Mutating a minibinder against the mercuric resistance operon regulatory protein

The target is the bacterial mercuric resistance operon regulatory protein.

Target sequence: MPRFTIGRLAKAAGVGVETIRFYEKRGLIARPKAIGTYREYSPETVDRIHFIKRAQELGFTLAEILELLSFADTPYADRKAAKQFASQKVEEIREKIADLQRIQESLSYLVEQCSGHGPMEGCPIIEALANRKHHPQSLES

Starting binder: SYEEEIEELERQIAEKEAEIERYERELAAVPDPGGPRGRELRARISQLSLQLIILYAALMNARRALRAQ

Folding the sequences together gives this model.
């Protein structure tokens, strides 16, 4: 059986050694026992790293990825729990979209207040972004 | 069998990883990454990434099931 040192694992998984150490530190992959001066990884760890990498690219947090991995580690008989977790994640994404929409609406309002002409000095958009608390709509409404 | 399921999953994974690599190279060459083409490419990569998460989870489960036989 081929020996999977951290360097071979990194090459096979298409990530840097630092990424593997980071995943170990955060509990996303198991740190194997040392054998002399080396740690030998399971070849199946490559699939786990690919899972983690793709989930990070989709914007899952490390805590969420750890929870996803708990479902990937369970038998198919736990489909109800996996569905409940995925449903919760859908709801969190919906809430994030709503937050971004509120930000879009606020920025759109500032853009509408800007004539689009003249110097940038005194522009409502720049003044709002530069820490000025100058909102036509009250925060207490 | 679980062996057949694993082979099929590995084949599908390889296909989608290659598609992502191709789209990523195209995205790197786009003059305006924030424009319509850049957004389309990122959307396609995201869709493939979601499919890959499902496939890798299925692969890990199939490998566990094979070991339990």
């Amino acid at each position: 059986m081929p020996r999977f040192t951290i360097g071979r694992l990194a090459k096979a998984a298409g990530v840097g050694v630092e990424t593997i150490r980071f995943y170990e530190k955060r509990g996303l992959i198991a740190r194997p026992k040392a054998i002399g001066t080396y740690r030998e990884y399971s070849p199946e760890t490559v699939d786990r790293i690919h899972f983690i990498k793709r989930a990070q690219e989709l914007g899952f947090t490390l805590a969420e990825i750890l929870e996803l991995l708990s479902f990937a580690d369970t038998p198919y008989a736990d489909r109800k729990a996996a569905k409940q977790f995925a449903s919760q994640k859908v709801e969190e994404i919906r809430e994030k979209i709503a937050d971004l929409q509120r930000i879009q609406e606020s920025l759109s309002y500032l853009v509408e207040q800007c004539s689009g002409h003249g110097p940038m000095e005194g522009c409502p958009i720049i003044e709002a972004l530069a820490n000025r608390k100058h909102h036509p709509q009250s925060l207490e409404s | 069998s679980y062996e057949e399921e694993i082979e099929e999953l590995e084949r599908q994974i390889a296909e989608k990883e290659a598609e992502i690599e191709r789209y990523e190279r195209e995205l790197a060459a786009v003059p305006d990454p924030g424009g319509p083409r850049g957004r389309e490419l990122r959307a396609r990569i995201s869709q493939l990434s979601l499919q890959l998460i499902i496939l890798y989870a299925a692969l890990m489960n199939a490998r566990r099931a094979l070991r339990a036989q």

Every structure and binding outcome here comes from computation, and none has been measured.

Q: What does R64W+R67N do to the starting binder, our first template?

A: The design scores below it. Both mutations remove positive charge from the binder's second helix. Neither version can be placed reliably on the target, so contacts cannot explain the drop.

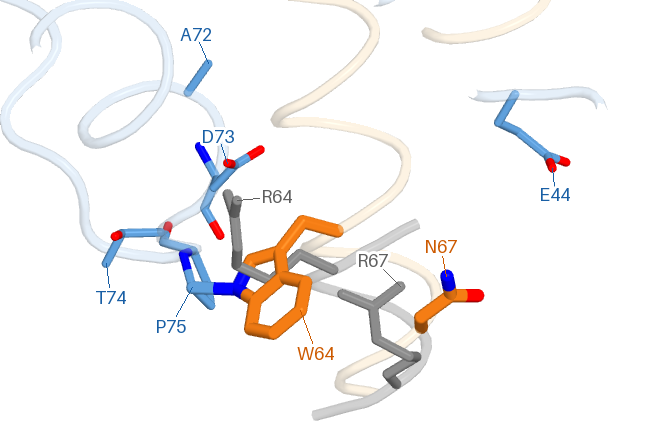
R64W+R67N, with old side chains gray, new ones orange and target residues, including E44 and D73, blue. Only one of the repeated predictions is pictured each time, with dashes for its possible hydrogen bonds; the text goes by what most predictions agree on, which may be fewer bonds.

Q: How does L52G, in the same helix, fare?

A: It ranks lower. Glycine may loosen the helix, but the binding position remains uncertain. The template stays.

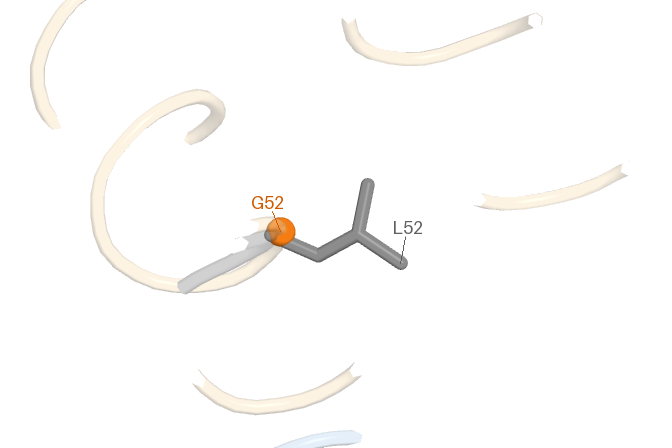
L52G, with no target residue near enough to draw.

Q: What about S49L+I54A, also in the second helix?

A: Predicted affinity is higher, and this becomes the template. The binder now has a defined position, with L49 against target R54, E57 and L58. Leucine plausibly suits their nonpolar carbons better than small, polar serine does. Binder A54 makes no lasting contact, though either mutation could contribute.

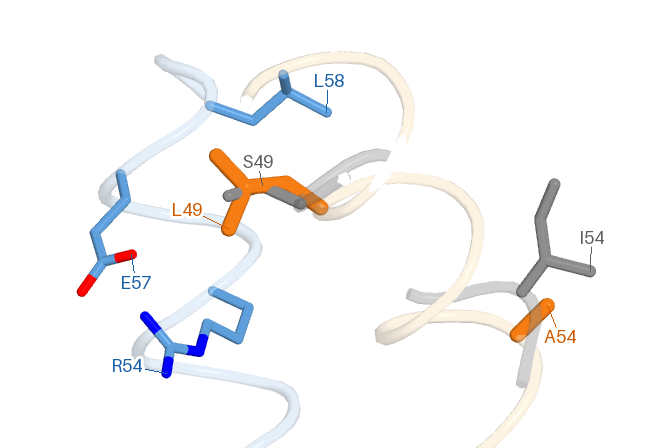
S49L+I54A with target R54, E57 and L58.

Q: What happens with I20K, in the first helix?

A: The design scores far below the template. Binder I20 has no consistent target contact, yet with lysine the placement becomes uncertain. The contacts do not explain why.

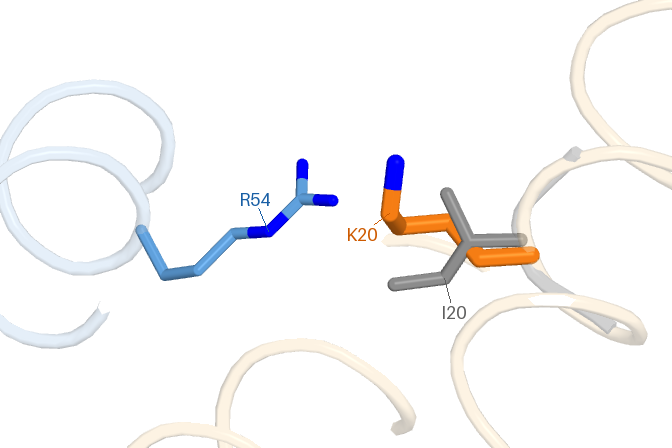
I20K with target R54.

Q: And E17W, a turn earlier?

A: The calculation strongly disfavors it. Binder E17 forms a salt bridge with target R54, which bulky, uncharged tryptophan cannot do. That loss may be why no reliable complex emerges.

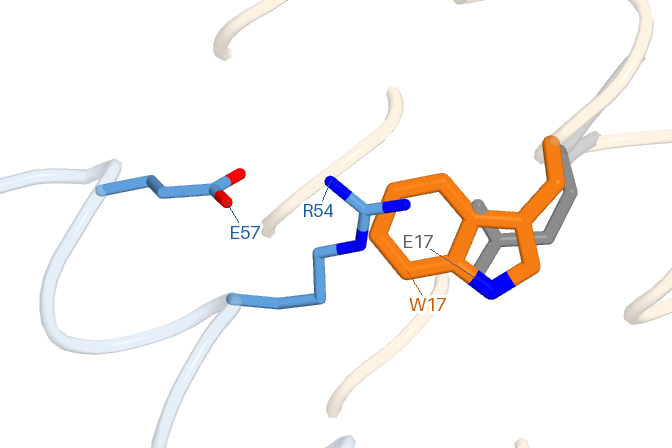
E17W with target R54 and E57.

Q: What does L52R do?

A: The modelled interaction gets much weaker. In this template, binder L52 rests against target R54. Arginine would bring like charges together, a plausible reason the binder no longer settles into place.

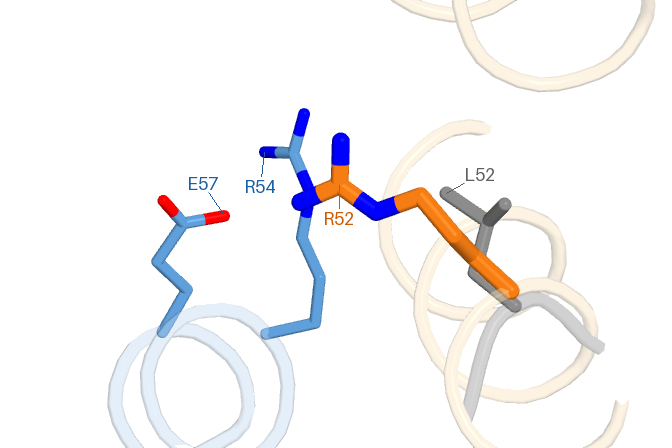
L52R with target R54 and E57.

Q: How does S46V+Y56M+R67T, spread along the second helix, compare?

A: It ranks far lower, without a dependable placement. In the template, S46 grazes target L58, Y56 lies against target H50 and F51, and R67 forms a salt bridge with target E44 while close to the target's like-charged R3. Losing the ring or the bridge could hurt, but their effects cannot be separated.

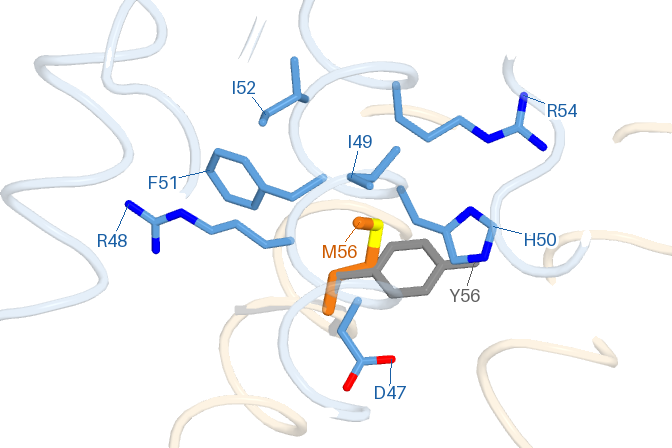
Y56M with target residues including H50, F51 and R54.

Q: What comes of lengthening a second-helix amide with N61Q?

A: Predicted affinity is about the same, so the template keeps N61. That asparagine hydrogen-bonds to the backbone of target A72, whereas glutamine only brushes target F71 and A72. The binder shifts, its R64 takes up a hydrogen bond to that backbone, and its R67 moves away from target R3. These changes may offset one another.

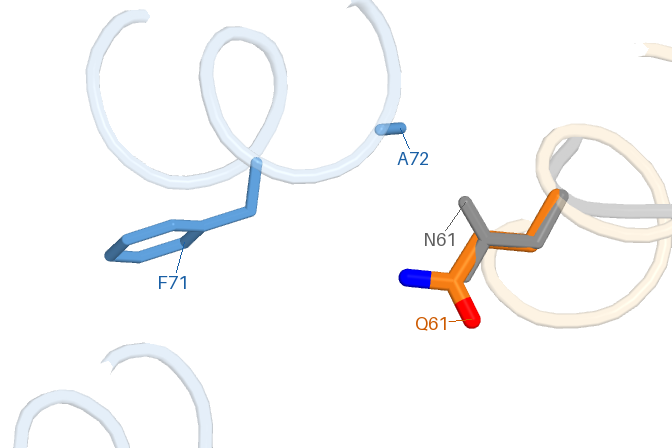
N61Q with target F71 and A72.

Q: Where does A58W+R64K+R67F, in the second helix, land?

A: It scores above the template and replaces it. Binder R64 had a salt bridge to target D73 but sat near the target's positive R48; K64 instead leans on target E44. F67 trades arginine's bridge to target E44, and its proximity to target R3, for nonpolar contact with target M1 and P43. Binder M60 moves from target D47 to E44, while W58 has no persistent contact. Less repulsion and new packing may both help, but no mutation earns sole credit.

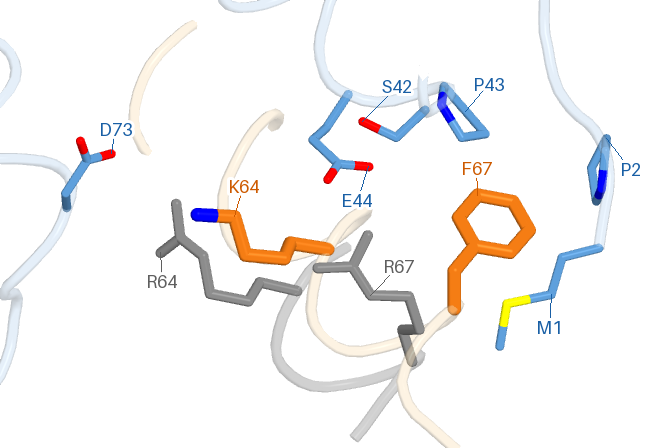
R64K+R67F with target residues including M1, P43, E44 and D73.

Q: What follows from Y56M+R63E+F67Y?

A: Predicted affinity is far lower, and the complex becomes uncertain. Binder R63 lies against target P43 and E44 and pairs with target D47, so glutamate would probably be repelled by this acidic patch. The design also removes the ring against target H50 and F51 and adds a hydroxyl to the one against M1 and P43, so the cause may be shared.

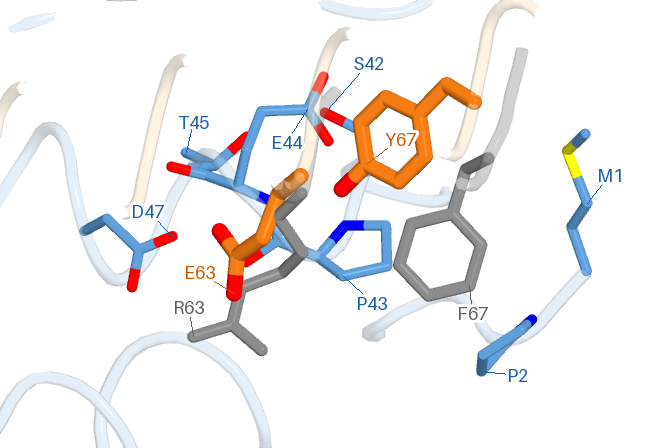
R63E+F67Y with target residues including M1, P43, E44 and D47.

Q: How about I53M+M60K+R63K, along the same helix?

A: The design ranks far below the template and has no clear placement. Binder I53 had nestled against target F51, R54 and A55, and M60 against target E44 and R48. Lysine at 60 might be repelled by that arginine, and lysine at 63 might reach target D47 less well. Neither idea is tested alone.

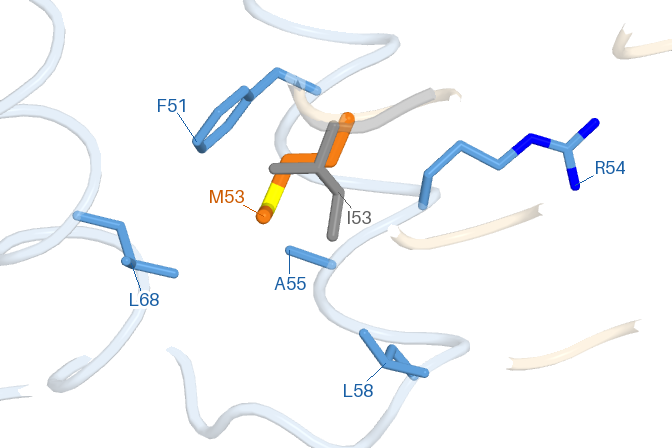
I53M with target residues including F51, R54 and A55.

Q: What is the effect of I20V+L59F+A68F, spanning both helices?

A: It is heavily disfavored by the calculation, leaving the binding position unresolved. Of the replaced binder residues, only L59 consistently touches the target, at D47. Phenylalanine might crowd that spot, but the contacts do not settle the cause.

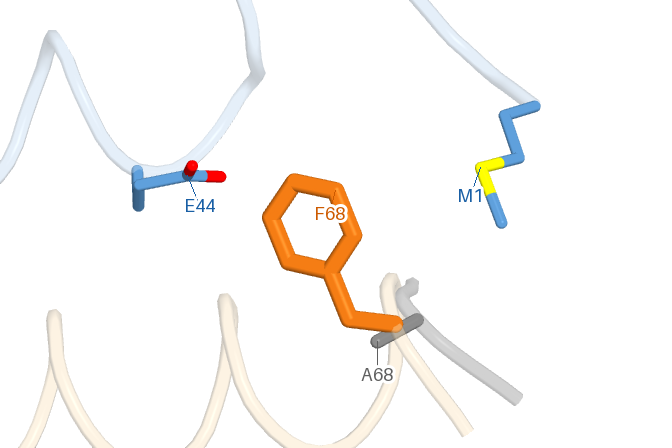
A68F with target M1 and E44.

Q: What does I20K do on the current template?

A: The modelled interaction gets stronger, and the mutation is kept. Where isoleucine had no regular partner, K20 forms a salt bridge with target E57, despite the target's positive R54 nearby. Binder Y56 also gains contact with R54. The same mutation scored far lower before A58W+R64K+R67F, which suggests that those distant changes let the binder take advantage of the lysine.

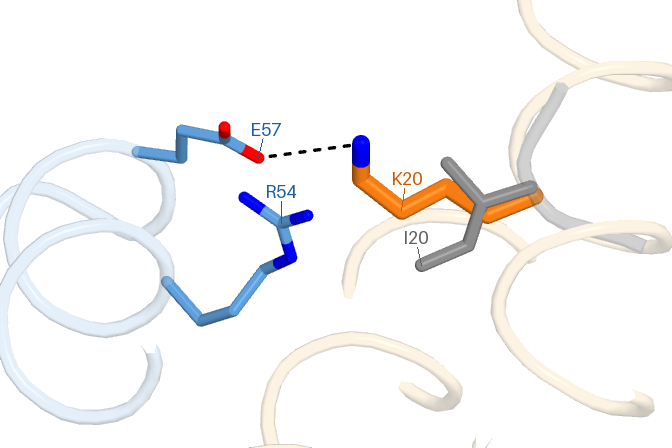
I20K with target R54 and E57.

Q: How does L49Y+F67V fare?

A: It scores far below the template, with no trustworthy complex. Tyrosine may be too large for leucine's place against target R54, E57 and L58, while valine may be too short to reach target M1 and P43.

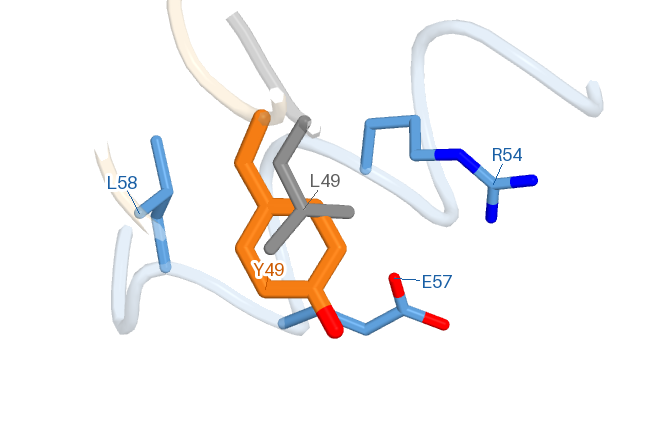
L49Y with target R54, E57 and L58.

Q: And E17Q+Y56T+F67M?

A: Predicted affinity falls sharply, and the placement is unclear. The binder loses the charge that pairs with target R54, the ring against target H50, F51 and R54, and the ring against target M1 and P43. Any of these could matter.

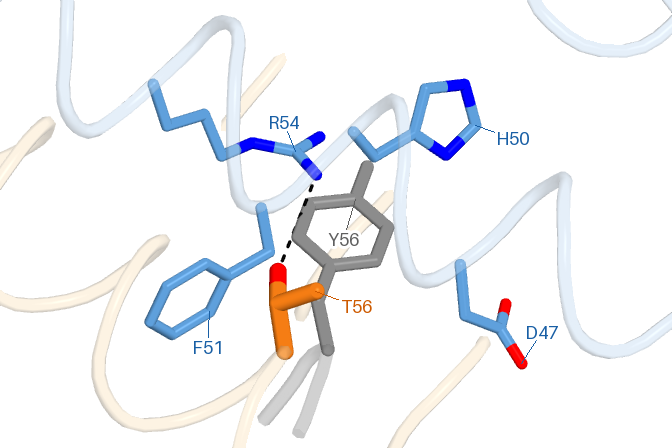
Y56T with target D47, H50, F51 and R54.

Q: What results from K20T+M60E+F67A?

A: The calculation strongly disfavors it and finds no settled position. Threonine cannot keep the salt bridge to target E57, glutamate would put negative charge beside target E44, and alanine offers little surface to target M1 and P43. Each is a plausible cost.

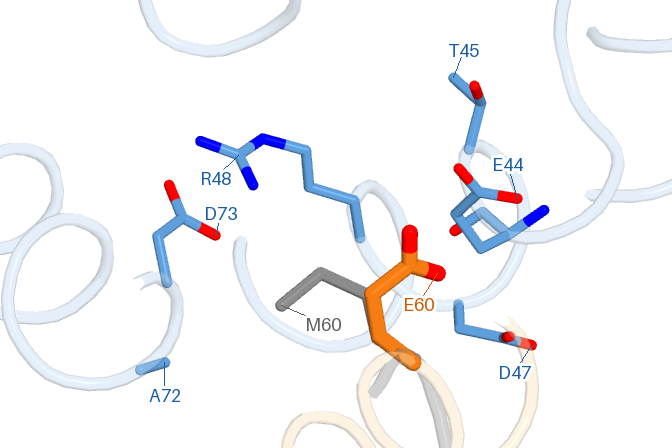
M60E with target residues including E44, D47 and R48.

Q: Where does I53M+L66Y+F67R, in the second helix, rank?

A: It ranks higher and becomes the template. Binder M53 keeps isoleucine's contacts with target F51, R54 and A55 and exchanges target L58 for F60, perhaps through its longer, flexible chain. Binder R67 gives up target M1, retains P43, and lies against E44 with a salt bridge. Y66 finds no stable partner. The mutations' shares are unknown, but methionine at 53 is evidently tolerated here, hinting that the lysines hurt I53M+M60K+R63K.

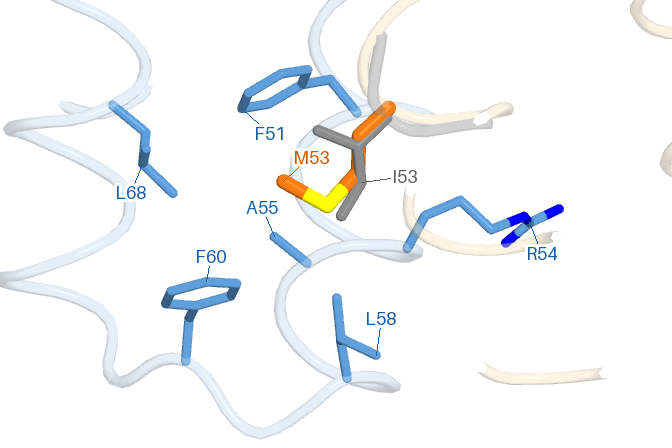
I53M with target residues including F51, A55, L58 and F60.

Q: What does K20F+S46M+Y56T do?

A: The modelled interaction gets far weaker, and the binder's position is uncertain. Phenylalanine cannot form a salt bridge with target E57, methionine adds bulk where serine skims target L58, and threonine probably cannot cover target H50, F51 and R54 as tyrosine does.

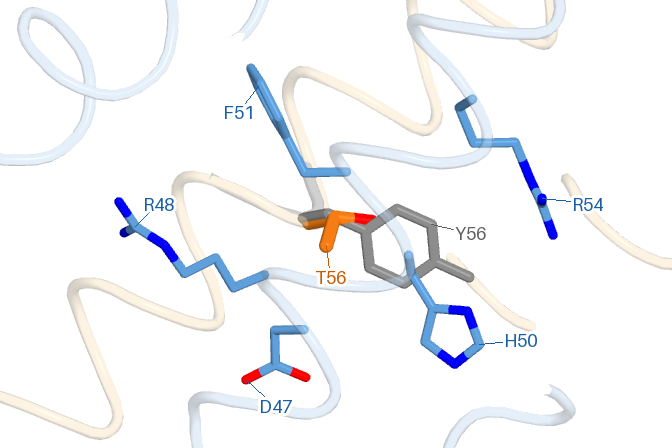
Y56T with target residues including H50, F51 and R54.

The best design overall is I20K+S49L+I53M+I54A+A58W+R64K+L66Y, with position 67 back at its original arginine. It ranks far above the start, and its interface is predicted with confidence.

Final binder: SYEEEIEELERQIAEKEAEKERYERELAAVPDPGGPRGRELRARISQLLLQLMALYAWLMNARKAYRAQ

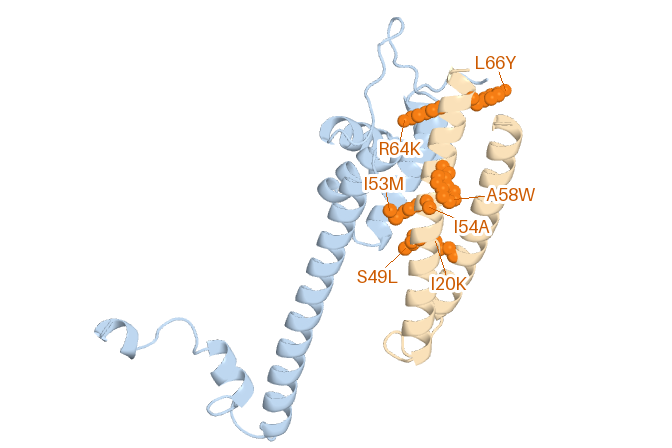
The final complex, with the target pale blue, the binder pale orange and side chains that differ from the start as orange spheres.

The predictions favor a binder whose second helix lays nonpolar side chains across the target's H50 to F60 stretch: leucines at 49, 50 and 52, methionine or isoleucine at 53, tyrosine at 56 and alanine at 57. Further along, binder L59 rests on target D47, and M60 on target E44, R48 and A72.

Around that core, they favor complementary charges. Binder E17 and K20 pair with target R54 and E57, although K20 helps only in the later template. Binder R63, K64 and R67 pair with target D47, D73 and E44, respectively. Phenylalanine is also accommodated at 67, and either asparagine or glutamine serves at 61.

They disfavor tryptophan at 17 and glycine or arginine at 52. Every design that replaces Y56 or R63, charges position 60, or puts an aromatic ring at 49 or 59 also ranks far lower, though those warnings rest on combined mutations.